# Designing a minibinder against alkyl hydroperoxide reductase E

The target, alkyl hydroperoxide reductase E: MGMTHASPRTALTGQPAPDFTLPSSGGDPVTLSSYRGHKNVVLVFYPLDFSPVCSMQLPEYSGRQDDFGDAGAVVLGVNRDSVYAHRAWAAEYGIEVPLLADMNLKVAHEYGVAIDERGTSQRAVFVIDREGVVRFEYVEEKTGDYTLRPEQVLAKVREL

The starting minibinder: SDEEEEEEAEAVKAEYRYFIGRFEEKGKHEYAEQLREVIAKMDANPAFLRAVLATAEPLMAYLLELVQQ

Computed backbone of the complex, before any changes:
Amino acid sequence: MGMTHASPRTALTGQPAPDFTLPSSGGDPVTLSSYRGHKNVVLVFYPLDFSPVCSMQLPEYSGRQDDFGDAGAVVLGVNRDSVYAHRAWAAEYGIEVPLLADMNLKVAHEYGVAIDERGTSQRAVFVIDREGVVRFEYVEEKTGDYTLRPEQVLAKVREL
Amino acid sequence: SDEEEEEEAEAVKAEYRYFIGRFEEKGKHEYAEQLREVIAKMDANPAFLRAVLATAEPLMAYLLELVQQ
Repeated sequence: MGMTHASPRTALTGQPAPDFTLPSSGGDPVTLSSYRGHKNVVLVFYPLDFSPVCSMQLPEYSGRQDDFGDAGAVVLGVNRDSVYAHRAWAAEYGIEVPLLADMNLKVAHEYGVAIDERGTSQRAVFVIDREGVVRFEYVEEKTGDYTLRPEQVLAKVREL
Repeated sequence: SDEEEEEEAEAVKAEYRYFIGRFEEKGKHEYAEQLREVIAKMDANPAFLRAVLATAEPLMAYLLELVQQ
């Protein structure tokens, strides 16, 4: 595991996903619990808009949105950037996944993925079922690592 | 001001070109190409430019981290 980047965290798998309401690039704020009873949620934490690794990752999720939708899931991106930055980045990179603004890192802290020294989050994925329970979580060892790809996440969603 | 924004934009793009060189030296060619795309989009789209400038400091810290990984 990475020696310099993460505080120890408590796993959430099997636990209720911490609820939140965040501003969204898609317009209206997103409340996680609004999906309860309706959709599985794939929550993608990533360090920063406009960065190299993130600019590969988020378009890849957008490219698989129909597959996630067919599996009964929505994909949401989350990081410290404002919706202003999210909209500008998404427009230029064709990112159609809603991007949520966690500017104070409160949600990143609740999920145990905040990096206070950088004012950002780790790269991590949480799969949350229709009952609002975390069923799968994966935190990259280094923020530059992108080892868990959308196809692997989709496979987890399909197991629900 | 407009003059300060232009100076900041040029400074940020110069920093990105420095990181492009560092990524090329490390064989991280895809990262370098992505930064070239950011520069091109900054030049072509004022709203994109302003958004990048608003996040420039944490972005530079992250780029340094990526070069070192």

All structures and outcomes here were computed, so each verdict reflects a predicted interface rather than a measured affinity.

## Helix 3 and the target's loops

Round 1 introduced D2E/P58L, and predicted binding improved. Binder position 2 made no lasting contact either way. Pro58 had rested on target Leu48, while Leu58 also reached target Arg80. Leucine offers more hydrophobic surface and suits a helix better than proline, making it the likelier contributor, though it was not tested alone. This variant became the working design.

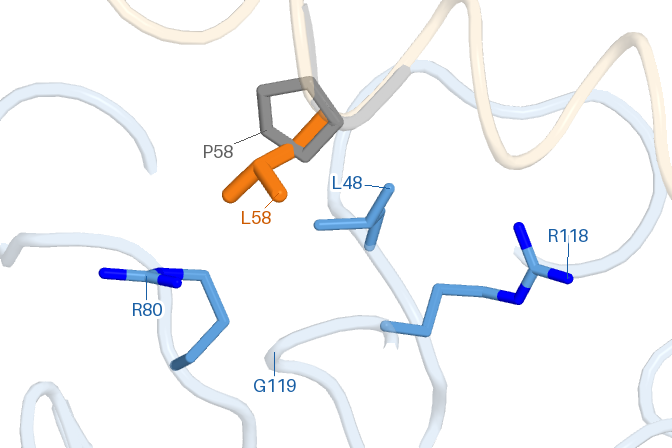
P58L near target Leu48 and Arg80, with the old side chain gray, the new one orange and target residues blue. In every panel, a dashed line is a polar contact in that particular model; the text goes by what most predictions agree on, which may be fewer bonds.

Round 2 tried A47V/Y62L, which left predicted binding about unchanged and was not kept. Binder position 47 still only grazed target Tyr84 and Ala88. Leu62 gave up tyrosine's hydrogen bonds to target Arg123 and the Thr143 backbone, and traded contact with Ser51 for Arg118. New packing by binder Leu59 and Leu66 may have offset the losses.

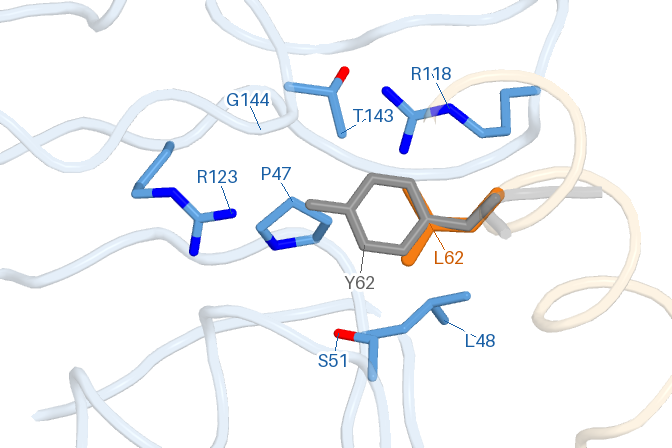
Y62L among target Pro47, Leu48, Arg118, Arg123 and Thr143.

With T55V/E65Q in round 3, predicted binding was much weaker. Binder Val55 settled against target Phe50, but neutral Gln65 replaced a salt bridge to target Arg118 with a hydrogen bond. Binder positions 65 and 69 also lost their hydrogen bonds to target Thr143. Removing a negative charge beside an arginine may have been costly, although Val55 could share the blame.

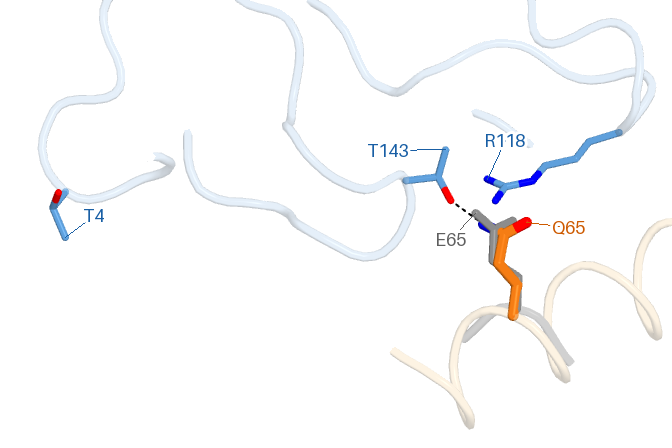
E65Q beside target Arg118 and Thr143.

Round 4 combined T55I/Q69T, and the predicted effect was strongly negative. Binder Ile55 also lay against target Phe50. Thr69 stayed in contact with target Lys142 but lacked the longer glutamine's hydrogen bonds to Thr143 and the Gly144 backbone. Either those missing bonds or a hydrophobic residue at binder position 55 could account for the decline.

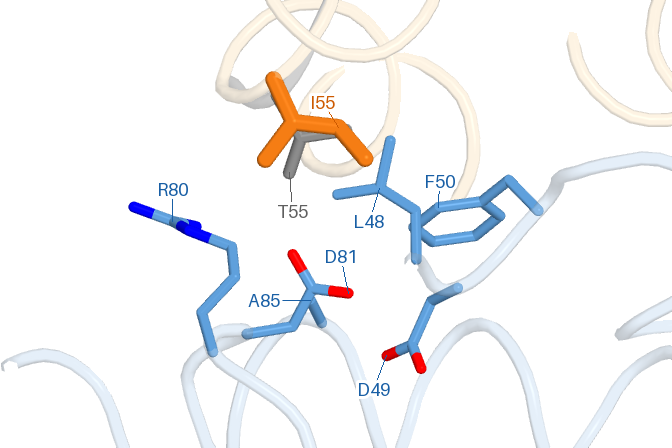
T55I near target Phe50, Arg80 and Asp81.

Round 5 tested T55Q alone, which reduced predicted binding. The binder's threonine had brushed target Phe50 and Asp81, and glutamine met Arg80 and Asp81 just as lightly. Such marginal contacts do not explain the result.

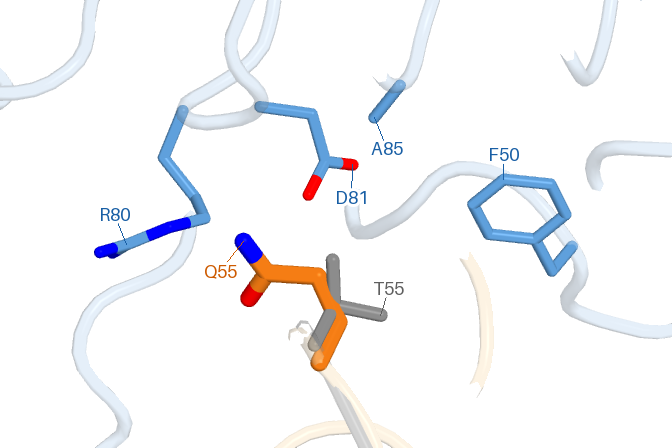
T55Q with target Phe50, Arg80, Asp81 and Ala85.

L63I, in round 6, was inferior by the score. Both side chains sat on target Pro52, but binder Glu65 and Gln69 lost their hydrogen bonds to target Thr143. Isoleucine branches close to the backbone and may have nudged the end of the helix. The working design remained that of round 1.

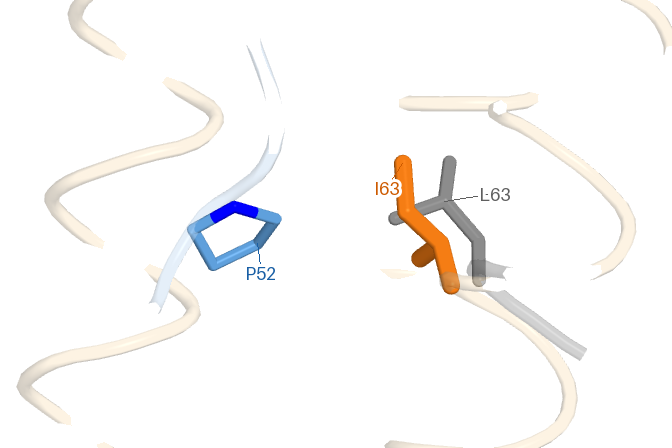
L63I against target Pro52.

## Around the target's Phe50 and Tyr93

Round 7 made F48Y, and predicted binding weakened. Like phenylalanine, binder Tyr48 lay against target Phe50, Glu92 and Tyr93. Its hydroxyl gained no hydrogen bond to the target, so the cost may have come from placing an unpaired polar group in a largely aromatic patch.

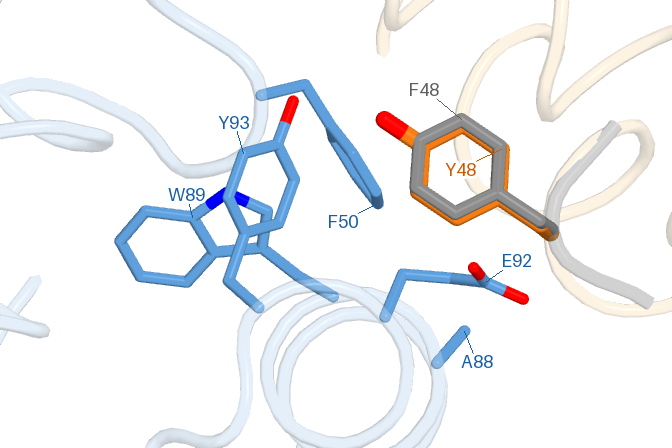
F48Y among target Phe50, Trp89, Glu92 and Tyr93.

In round 8, A51Y/Q69L greatly reduced predicted binding. Binder Ala51 had fitted against target Phe50 and Tyr84, and binder Gln69 had bonded to the target's Thr143 loop. The variant could not be placed reliably, so its contacts are unknown. Tyrosine may have been too large for alanine's space, and a leucine side chain cannot form hydrogen bonds.

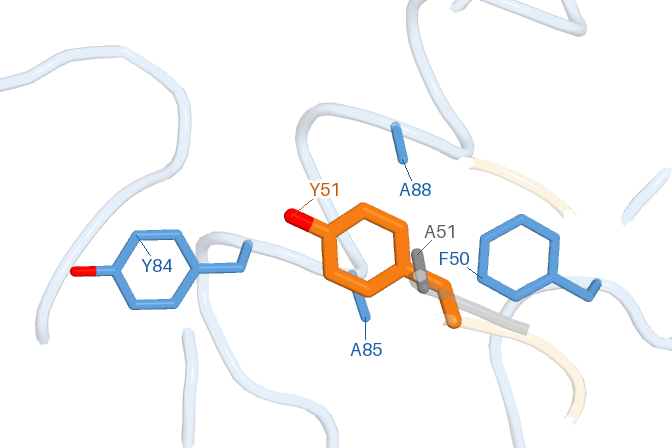
A51Y near target Phe50, Tyr84, Ala85 and Ala88.

Round 9 brought V38L to helix 2, with a positive predicted effect. Binder position 38 only skimmed target Phe50 and Tyr93 before and after. Nearby, binder Leu35 gained contact with target Pro52 and binder Phe48 with target Ala88, while binder Ala51 left target Phe50. The longer side chain may have helped its neighbours settle. Leu38 joined the working design.

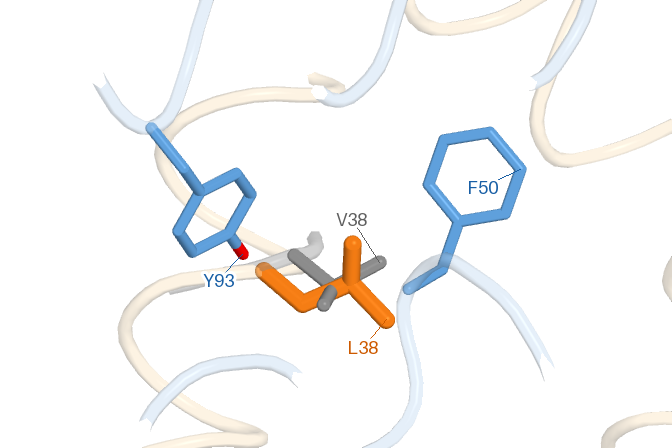
V38L beside target Phe50 and Tyr93.

Round 10 substituted F48M, and predicted binding was reduced. Binder Met48 still touched target Phe50 and Glu92 but no longer Ala88 or Tyr93. A flexible chain probably covered this patch less well than a flat ring, and the working design kept Phe48.

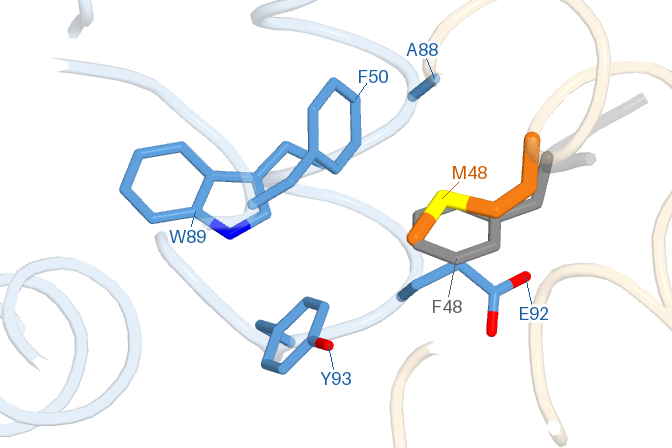
F48M among target Phe50, Ala88, Glu92 and Tyr93.

## Around the target's Ser51 and Arg118

Round 11 paired Y31E/Y62E, and predicted binding was stronger. Binder Glu31 stayed on target Pro52 but gave up contact with Val53 and a hydrogen bond to the Gly144 backbone. Binder Glu62 exchanged tyrosine's bonds to target Arg123 and Thr143 for a hydrogen bond to Ser51 and a salt bridge with Arg118. That arginine now faced both binder Glu62 and Glu65, which plausibly outweighed the losses, including binder Lys41's salt bridge to target Glu92. Neither mutation was tested separately, and both entered the working design.

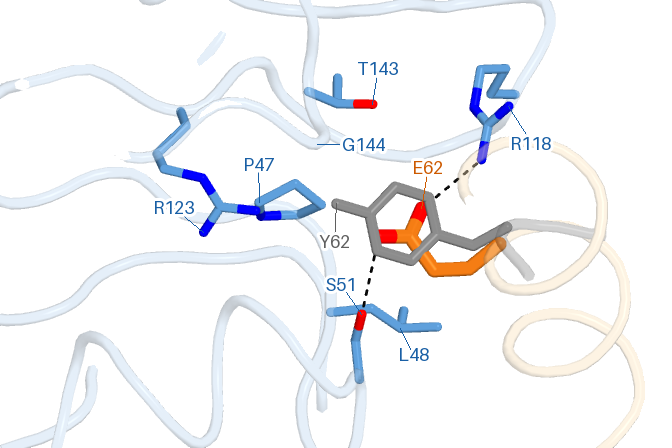
Y62E with target Leu48, Ser51, Arg118, Arg123 and Thr143.

For F48K/L58Q in round 12, the predicted effect was strongly negative. No dependable model of the complex emerged. Binder Phe48 had covered the target's aromatic patch, and binder Leu58 had leaned on target Leu48 and Arg80. Charged and polar replacements presumably undermined hydrophobic packing at both sites.

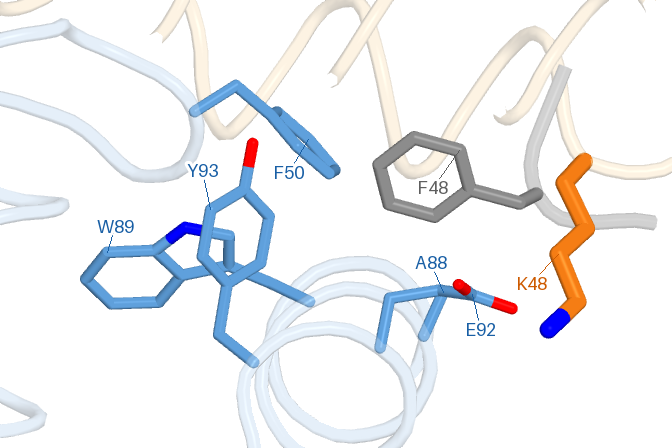
F48K laid onto the earlier design's pose, near target Phe50, Glu92 and Tyr93.

Round 13 tried E62D/L63P, which proved far inferior by the score. The binder's placement was again uncertain. Aspartate may be too short to bridge target Ser51 and Arg118 as glutamate had, while proline probably distorted helix 3 where leucine had met target Pro52.

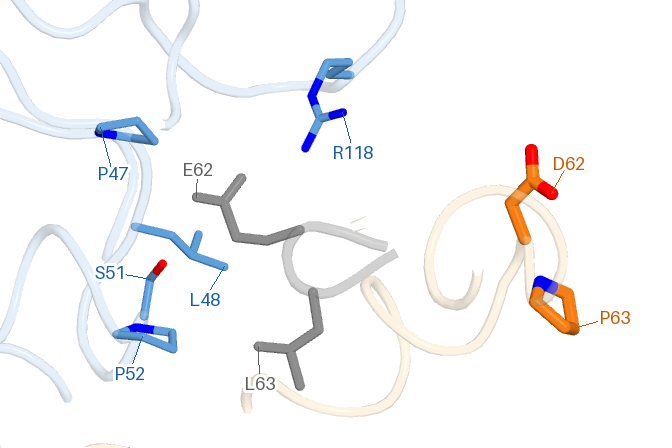
E62D/L63P overlaid on the earlier design's pose, with target Ser51, Pro52 and Arg118.

After L59F/L63V in round 14, predicted binding was much weaker. Binder Phe59 kept target Phe50 and Ser51 but touched Pro52 in place of Leu48, and the binder's smaller Val63 hardly reached Pro52. Binder Glu62 also lost its hold on target Ser51. Redistributing bulk along the helix seems to have spoiled the fit around this loop. The round 11 variant remained the working design.

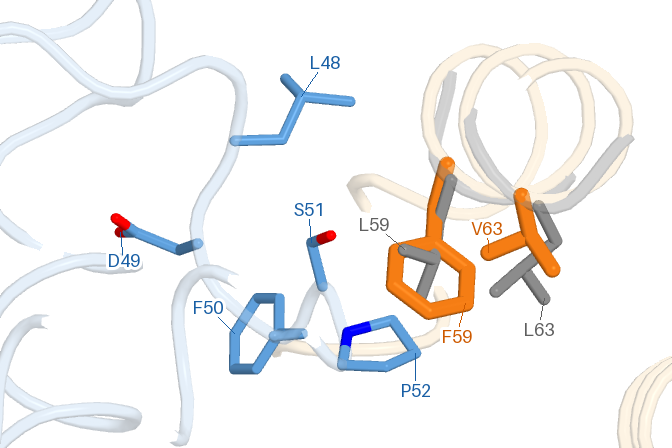
L59F/L63V along the target stretch from Leu48 to Pro52.

## The edges near the target's Met56, Glu92 and Tyr84

Round 15 introduced E7A/E30D, and predicted binding was essentially unchanged. Binder position 7 had no persistent target contact in either form, and binder Asp30 touched target Met56 as glutamate had. With the interface much the same, the pair was not carried forward.

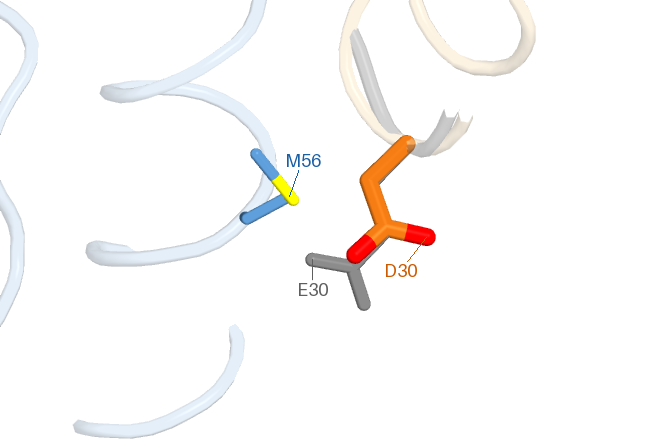
E30D next to target Met56.

N45V/V52T, in round 16, sharply reduced predicted binding. Binder Asn45 had hydrogen-bonded to target Glu92, and binder Val52 had rested on target Phe50. The variant gave no trustworthy arrangement to inspect, but each mutation plausibly mismatched its partner: valine cannot supply that hydrogen bond, and threonine brings a hydroxyl to a nonpolar contact.

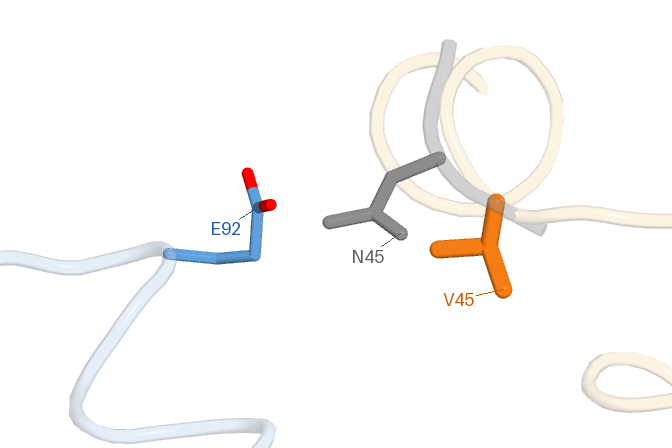
N45V superimposed on the earlier design's pose, beside target Glu92.

Round 17 tested A47G/A51P, with a large negative predicted effect. Both binder positions lost touch with target Tyr84, and the binder shifted. Its Phe48 left target Tyr93, and its Glu62 left target Ser51. Glycine and proline both tend to destabilize helices, so the start of helix 3 may have lost its shape.

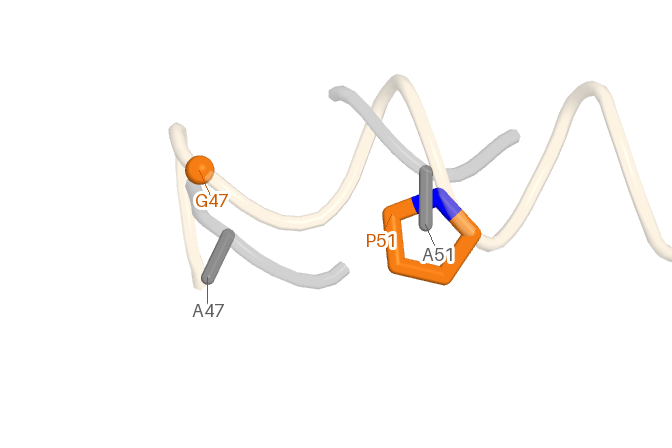
A47G/A51P, with the old binder laid onto the new pose and no target residue near enough to draw.

## The whole interface

The best design was the working design from round 11, carrying D2E/Y31E/V38L/P58L/Y62E. Its interface was modelled with confidence, and its predicted binding was far stronger than at the start.

Its sequence: SEEEEEEEAEAVKAEYRYFIGRFEEKGKHEEAEQLRELIAKMDANPAFLRAVLATAELLMAELLELVQQ

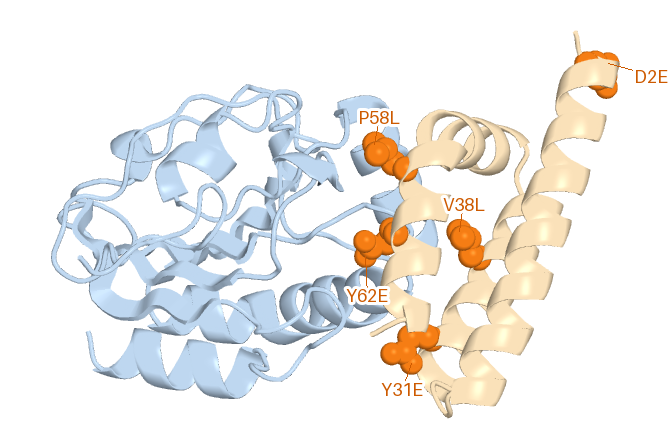
The final complex, with the target pale blue, the binder pale orange and side chains that differ from the start as orange spheres.

The predictions favor a hydrophobic binder face over target Leu48, Phe50, Pro52 and Tyr93. Binder position 48 preferred phenylalanine to tyrosine or methionine, and single mutations supported leucine at 38 and 63. Paired mutations suggest, less firmly, leucine at 58 and 59, valine at 52 and a small alanine at 51.

Around that face, the predictions favor polar side chains that reach their partners: binder Glu62 and Glu65 for target Arg118, binder Gln69 for target Thr143 and Gly144, and binder Asn45 for target Glu92. Glutamate at binder position 31 accompanied a predicted gain, and no replacement tried for binder Thr55 helped. The changes to avoid appear to be polar groups in the hydrophobic patch, aromatic bulk at binder positions 51 and 59, and glycine or proline within helix 3.